Engineer: The target is the cyanophage baseplate Pam3 plug gp18 domain-containing protein: MDYEIPLNFGNQKFNIKLGTTQYKLQLIYRAEQWYLDIFDNAENPLIAGLPMLVGDNLLVQHQHIIKGALYVLNTNEDESQTFSDLSTRIKLFWSDT

The starting antibody Fv is: VH: QVQLQESGPGLVKPSETLSLTCTVSGFERFYDHLHWVRQAPGKGLEWLGVIIIESKKYYNTPFTSRLTISVDTSKNQFSLKLSSVTAADTAVYYCARREGRKGNHWGQGTLVTVSS VL: EIVLTQSPDFQSVTPKEKVTITCRASQSVSSYLHWYQQKPDQSPKLLIKHASQSVSGIPSRFSGSGSGTDFTLTINSLEAEDAATYYCQQSEDFPRTFGQGTKLEIK

Here is the predicted structure of the unmutated complex.
């Protein structure tokens, strides 16, 4: 089942429970693109610099760290990204299956 | 290079289901932003819908009850089904991907005629 | 639904002239407005994206301008091969919509 991860305007860092595990997610806009960093609940970095690109599961090569799926939606057809696109044209989804 | 090709029956009877396939080649393994657009003879372009990722689809308002867009990633195929067709659904149907990682690509289009 | 209204519907033009086509949106689309060219019996081809951004492989005589509700496509020196129908298309919101089209013919 897919679950939308609520995002706000702008760069952000927040706690979220994905599956049974609490994480911290950080969204940073740099070099005309959004990136996702994932930390454990104690702020130890787990995965850094995931480009927020539409396609396969962002975690495909990181299953030994986090089991599950993160998917990006970007409604811009050329996949362009602006700072204001986060939460509007760019969304993030978690899937436990 | 990315290539898209529509295929399906050119003639469909009224009240039946129009079914089209878009075969995509030259993509990387995942598929994004595949649109269906149609054009009635002598008329303008009409956007039907898009599949952005397998679980996220958007349809033009008049078609939300009749239109289904789906993907079969194992076959690199995108499908359109339009149920309960009438003569008003006679058109050239295009599958398209507007500029992204592989550029702007449209299929050649396929004419579907709805007639008894 | 965002309605796009193009002007003119039809224009007969002489080669080398500057041609402008306008697109007006019923509500703001910011810069999420794109231009397509369609020649007879061909698929549409993207000319300009995001109001004014160039597209690879498109001649530099094509340019776009505008934001919000009022947009213009300009062909600075018309070539005979530019005879076609031109459409604007918005991607600000769903459903995506096209303008009704502007047909250019060569005199």
């Amino acid at each position: 089942m897919d679950y939308e991860i609520p995002l706000n305007f702008g760069n952000q860092k927040f706690n979220i429970k994905l599956g049974t595990t609490q994480y911290k997610l950080q969204l940073i806009y740099r070099a005309e693109q959004w990136y996702l960093d994932i930390f454990d609940n104690a702020e130890n970095p787990l995965i850094a610099g995931l480009p927020m690109l539409v396609g396969d599961n962002l975690l495909v090569q990181h299953q030994h760290i986090i089991k599950g799926a993160l998917y990006v939606l970007n409604t811009n057809e050329d996949e362009s990204q602006t700072f204001s696109d986060l939460s509007t044209r760019i969304k993030l989804f978690w899937s436990d299956t | 290079q990315v290539q898209l090709q529509e295929s399906g029956p050119g003639l469909v009877k009224p009240s039946e289901t129009l079914s089209l396939t878009c075969t995509v080649s030259g993509f990387e393994r995942f598929y994004d932003h595949l649109h269906w657009v149609r054009q009635a003879p002598g008329k303008g372009l009409e956007w039907l819908g898009v599949i952005i990722i397998e679980s996220k689809k958007y349809y033009n308002t008049p078609f939300t009850s009749r239109l289904t867009i789906s993907v079969d990633t194992s076959k690199n195929q995108f499908s359109l089904k339009l149920s309960s067709v009438t003569a008003a659904d006679t058109a050239v149907y295009y599958c398209a991907r507007r500029e992204g990682r592989k550029g702007n690509h449209w299929g050649q289009g396929t004419l579907v005629t709805v007639s008894s | 639904e965002i309605v796009l209204t193009q002007s003119p519907d039809f224009q007969s033009v002489t080669p080398k002239e500057k041609v402008t086509i306008t697109c007006r949106a019923s509500q703001s689309v910011s810069s999420y407005l794109h231009w397509y060219q369609q020649k007879p019996d061909q698929s549409p081809k993207l000319l300009i994206k995001h109001a004014s951004q160039s597209v690879s492989g498109i001649p530099s005589r094509f340019s776009g301008s505008g934001s919000g509700t009022d947009f213009t496509l300009t062909i600075n020196s018309l070539e005979a091969e530019d005879a076609a129908t031109y459409y604007c298309q918005q991607s600000e919101d769903f459903p995506r919509t096209f303008g009704q089209g502007t047909k250019l013919e060569i005199k």

Where is the site?

Analyst: It spans target strands carrying Tyr71, Leu73, Lys91 and Phe93, and loops carrying Val54 and the acidic Glu77, Asp78 and Glu79. All structures and outcomes here are computed predictions, not measurements. Numbering is sequential along each chain; binder residues are marked heavy or light, and the rest are the target's.

Engineer: What comes of heavy isoleucine 52 to serine with light lysine 49 to tyrosine?

Analyst: The start has no reliable pose, so the old contacts are unknown. The pair ranks lower and cannot be placed either, leaving the cause unclear.

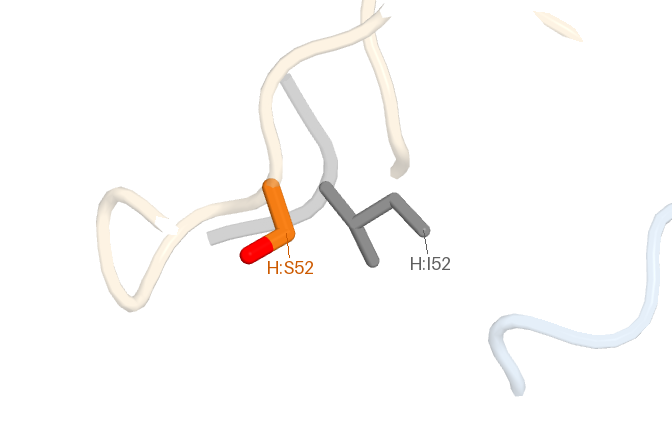
Heavy isoleucine 52 to serine, old binder overlaid on the new pose, with the old side chain gray, the new orange, and no target residue (otherwise blue) near enough to draw. These views use one predicted model apiece and draw its polar contacts as dashes; only those that persist from model to model count as bonds in the text.

Engineer: And heavy isoleucine 52 to aspartate, alone?

Analyst: It also comes out behind the start, with no dependable pose to explain why.

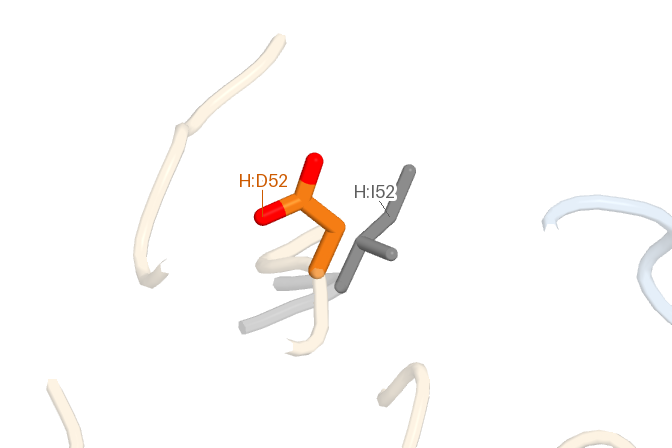
Heavy isoleucine 52 to aspartate, old binder overlaid on the new pose, with no target residue in range.

Engineer: What about heavy isoleucine 53 to asparagine?

Analyst: That ranks higher and becomes the incumbent, the design that following mutations build on. A credible pose appears, with heavy Asn53 hydrogen-bonding to the Val72 backbone. The amide may help this particular design settle against the strand.

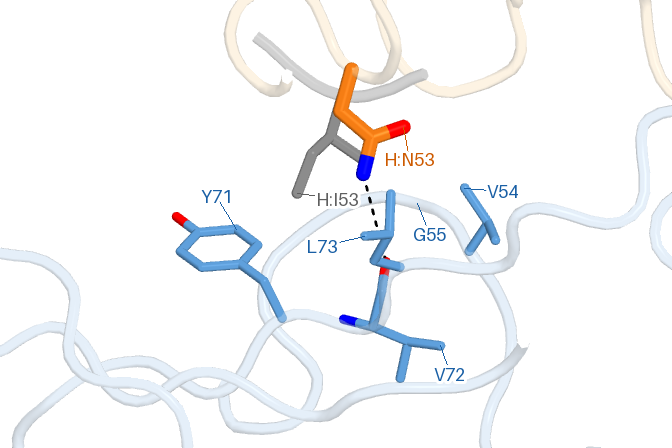
Heavy isoleucine 53 to asparagine, with target Tyr71, Val72 and Leu73.

Engineer: Next come heavy glutamate 99 to asparagine and heavy glycine 100 to lysine, together.

Analyst: Heavy Glu99 grazes Glu77, and heavy Gly100 bonds to it backbone to backbone. The pair ranks far higher, and both carry forward. Those contacts persist, heavy Lys100 lies against Asp78 and Glu79, and heavy Arg98 gains a salt bridge to Glu77, although the Val72 bond and light Lys49's bridge to Asp78 go. A more positive loop probably suits this acidic stretch, but neither mutation can be credited alone.

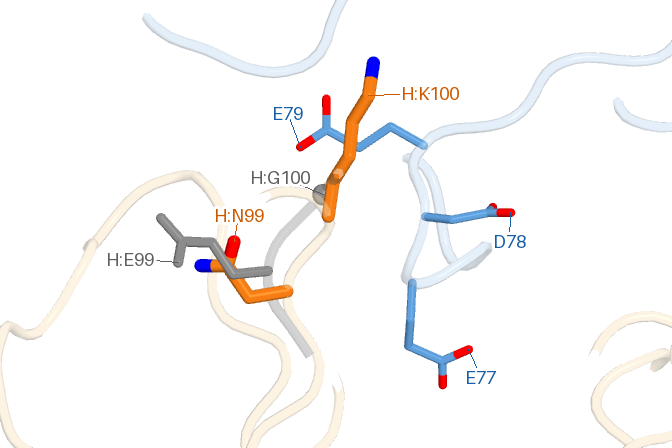
Heavy glutamate 99 to asparagine and glycine 100 to lysine, with target Glu77, Asp78 and Glu79.

Engineer: How does heavy histidine 33 to tyrosine fare?

Analyst: The histidine bonds to the Asn74 backbone and touches Thr75 and Glu77. The ranking hardly moves, so it stays. Tyrosine adds a bond to the Asn76 backbone, perhaps offset by losses elsewhere, including heavy Ile52's contact with Thr75.

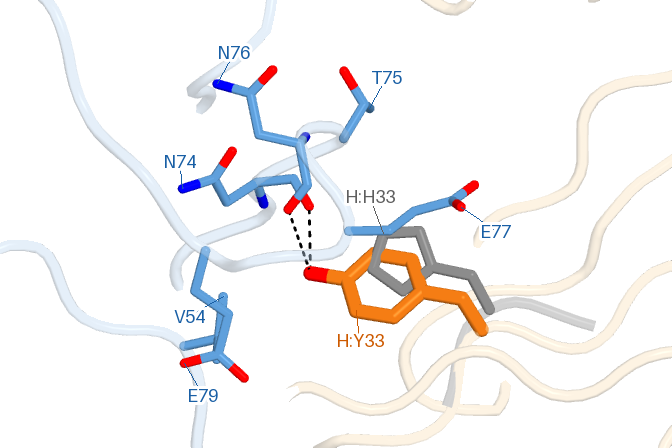
Heavy histidine 33 to tyrosine, with target Asn74 through Glu77.

Engineer: Heavy lysine 56 to aspartate?

Analyst: The lysine forms a salt bridge with Asp2 and rests on Leu73 and Phe93. The mutation is predicted to destabilize the complex. Aspartate pairs with Lys91 and keeps Leu73 but loses Phe93. A short carboxylate may be costly to strip of water beside this hydrophobic patch.

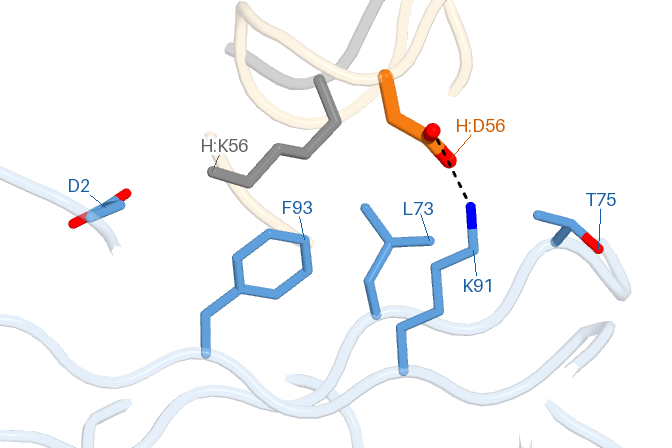
Heavy lysine 56 to aspartate, with target Asp2, Leu73, Lys91 and Phe93.

Engineer: What does heavy tyrosine 31 to phenylalanine do?

Analyst: The tyrosine sits against Val54 and Gly55. The trial comes out about level, leaving the incumbent in place. Phenylalanine keeps both contacts, suggesting the hydroxyl adds little.

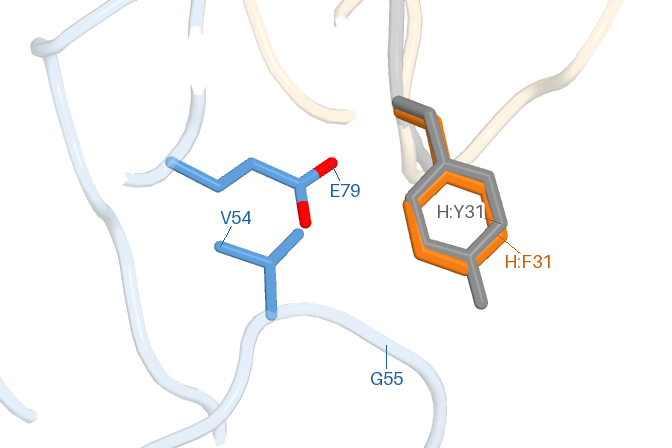
Heavy tyrosine 31 to phenylalanine, with target Val54 and Gly55.

Engineer: And heavy tyrosine 31 to valine, against those same residues?

Analyst: It comes out far ahead in the prediction and is kept. Valine touches only Val54, while heavy Phe30 shifts onto Asp2 and Tyr71, and heavy Arg29 gains a salt bridge to Asp2. Removing the ring plausibly lets the loop seat better on the strands.

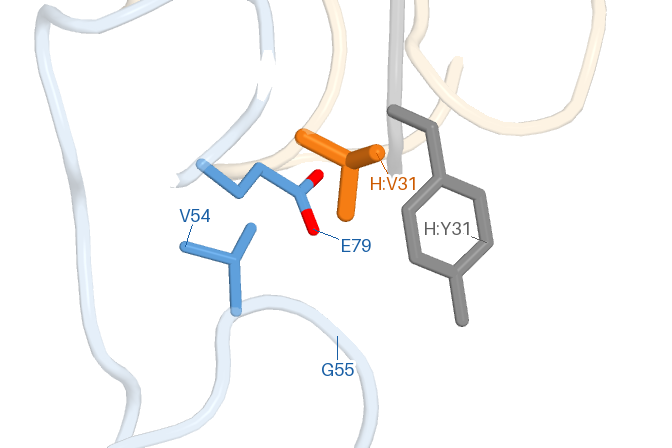
Heavy tyrosine 31 to valine, with target Val54 and Gly55.

Engineer: What about heavy lysine 56 to glutamate?

Analyst: The lysine now pairs with Glu4 and touches Leu73, Phe93 and the like-charged Lys91. The result is roughly a tie, so lysine stays. Glutamate bridges to Lys91 but sits near Glu4, apparently trading one repulsion for another.

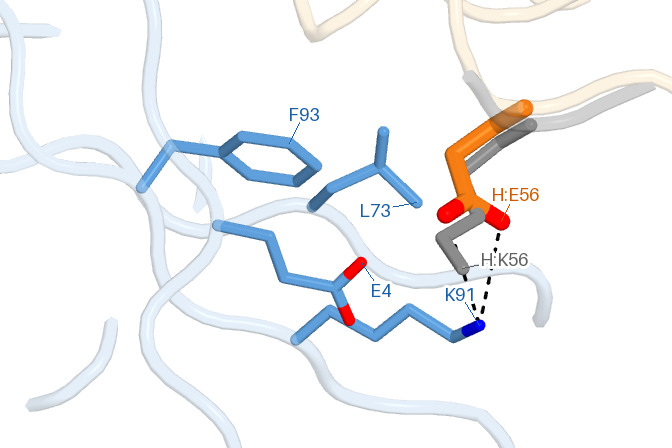
Heavy lysine 56 to glutamate, with target Glu4, Leu73 and Lys91.

Engineer: Heavy lysine 100 to serine?

Analyst: In the incumbent, this lysine leans on Glu79. Serine ranks lower. It hydrogen-bonds to Glu79, but heavy Arg101 loses its salt bridge there, probably a poor exchange.

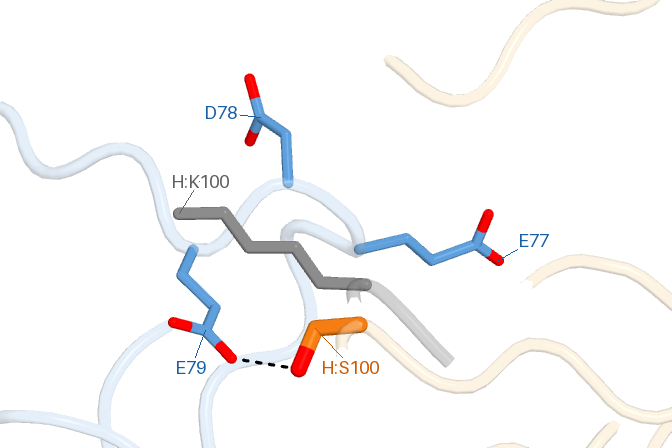
Heavy lysine 100 to serine, with target Glu77, Asp78 and Glu79.

Engineer: And heavy lysine 100 to isoleucine, at that Glu79 contact?

Analyst: That falls far behind. Isoleucine meets Val54 and Glu77 instead, while heavy Arg101's bridge and light Tyr32's bond to Ser80 disappear. A branched hydrocarbon seems ill suited to this acidic loop.

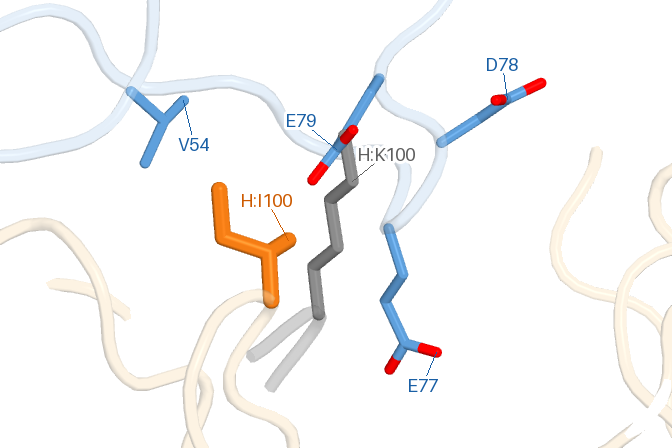
Heavy lysine 100 to isoleucine, with target Val54, Glu77 and Glu79.

Engineer: How about heavy valine 31 to leucine plus light tyrosine 32 to arginine?

Analyst: The valine touches Val54, and the tyrosine bonds to Ser80. Together the mutations are predicted to destabilize the complex greatly. Leucine reaches Val54 and Gly55; arginine pairs with Asp85 but approaches the positive Arg89. Heavy Arg101 also leaves Glu79 for target Asp56. Bulk or repulsion could be responsible, and this trial cannot separate them.

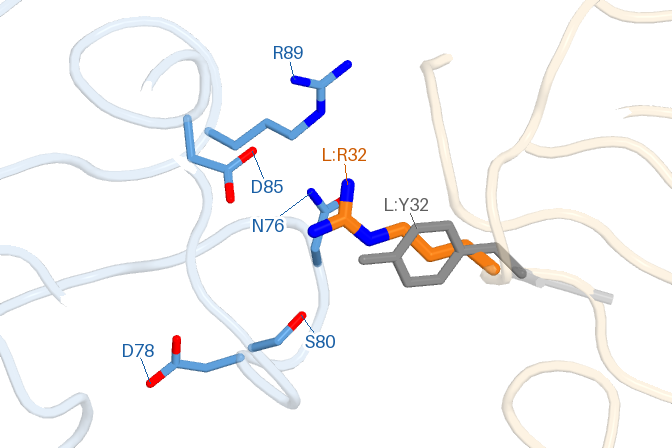
Light tyrosine 32 to arginine, with target Ser80, Asp85 and Arg89.

Engineer: What happens with heavy lysine 100 to arginine, again beside Glu79?

Analyst: It ranks lower despite keeping the charge. The new arginine bonds to the Asp78 backbone and bridges to Glu79, while heavy Arg101 loses its own bridge. The neighbors may compete for one carboxylate.

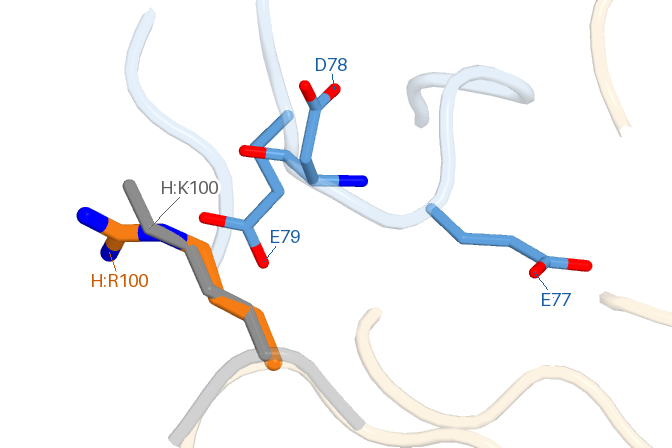
Heavy lysine 100 to arginine, with target Asp78 and Glu79.

Engineer: Heavy lysine 56 to threonine?

Analyst: The lysine still lies over Leu73 and Phe93, attracted by Glu4 and repelled by Lys91. Threonine is predicted to stabilize the complex and joins the incumbent. It touches just Leu73 and Lys91. A small neutral residue probably benefits from repelling neither charged neighbor.

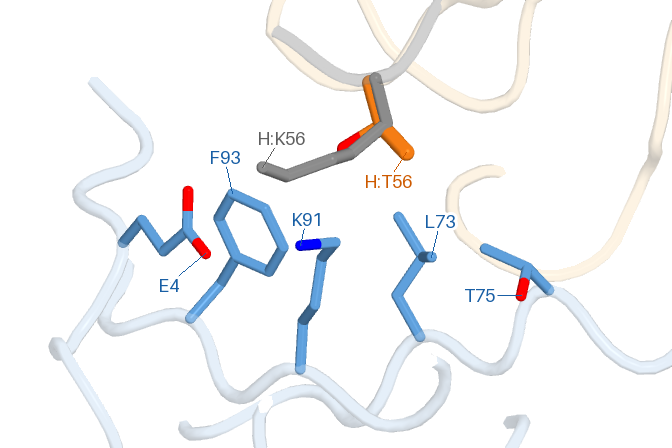
Heavy lysine 56 to threonine, with target Glu4, Leu73 and Lys91.

Engineer: What of heavy phenylalanine 30 to methionine?

Analyst: The ring nestles among Asp2, Tyr71, Leu73 and Phe93. Methionine ranks far lower. It reaches only Gly55 and Tyr71, and the salt bridges from heavy Arg29 and heavy Arg101 vanish. A flexible chain apparently cannot anchor the loop as the broad ring does.

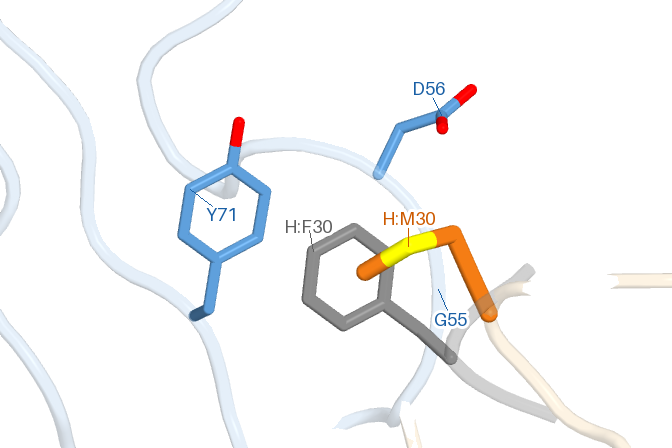
Heavy phenylalanine 30 to methionine, old binder overlaid on the new pose, with target Gly55, Asp56 and Tyr71.

Engineer: And heavy asparagine 53 to isoleucine, restoring the starting residue?

Analyst: The asparagine now touches Phe93. The prediction is essentially unchanged, so it stays. Isoleucine contacts Leu73 and Phe93, while heavy Thr56 loses Lys91. Asparagine's earlier advantage seems to depend on the surrounding design.

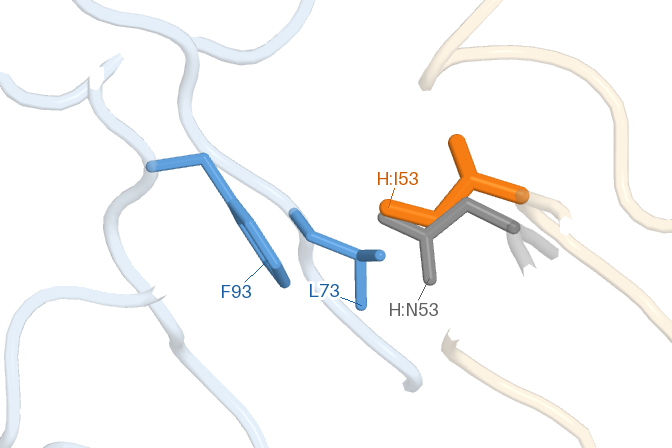
Heavy asparagine 53 to isoleucine, with target Leu73 and Phe93.

Engineer: What about heavy phenylalanine 30 to valine with heavy isoleucine 52 to methionine?

Analyst: The ring covers the patch around Tyr71, and the isoleucine lies on Leu73 and Thr75. The pair comes out far behind, with no trustworthy pose. Lost hydrophobic packing is a plausible cause, though each mutation's share is unknown.

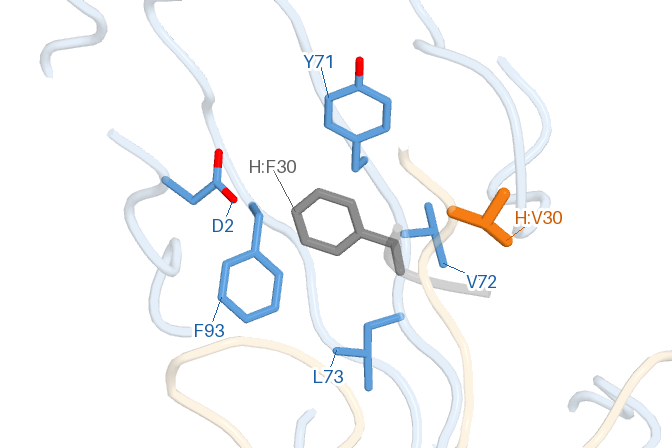
Heavy phenylalanine 30 to valine, overlaid on the incumbent's pose, with target Asp2, Tyr71, Leu73 and Phe93.

Engineer: Which design is best overall?

Analyst: The incumbent carrying heavy Val31, Asn53, Thr56, Asn99 and Lys100. It ranks far higher than the start and has a confidently modeled interface: VH: QVQLQESGPGLVKPSETLSLTCTVSGFERFVDHLHWVRQAPGKGLEWLGVIINESTKYYNTPFTSRLTISVDTSKNQFSLKLSSVTAADTAVYYCARRNKRKGNHWGQGTLVTVSS VL: EIVLTQSPDFQSVTPKEKVTITCRASQSVSSYLHWYQQKPDQSPKLLIKHASQSVSGIPSRFSGSGSGTDFTLTINSLEAEDAATYYCQQSEDFPRTFGQGTKLEIK

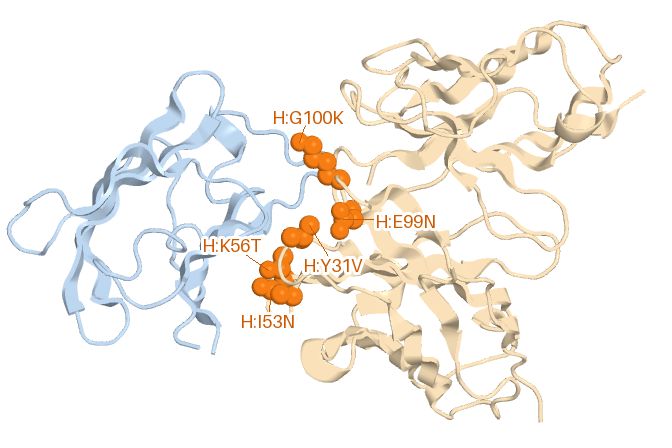
The final complex, target pale blue and binder pale orange, with side chains that differ from the start as orange spheres.

Engineer: So what does this target want from a binder?

Analyst: On the strands, the predictions favor an aromatic ring at heavy 30 against Tyr71, Leu73 and Phe93, supported by hydrophobic heavy Ile52 and by heavy Arg29 pairing with Asp2. They prefer compact valine at heavy 31 and small, neutral threonine at heavy 56. Heavy 33 accepts histidine or tyrosine, and heavy 53, in the final setting, asparagine or isoleucine.

At the acidic loop they favor well-placed positive charge: heavy Arg98 on Glu77, heavy Arg101 on Glu79, and specifically lysine at heavy 100. Nearby, light Tyr32 bonds to Ser80 and light Glu92 pairs with Arg89. The predictions argue against losing the ring at heavy 30, keeping one at heavy 31, putting aspartate at heavy 52 or 56, or gaining a contact at the cost of heavy Arg101's bridge to Glu79.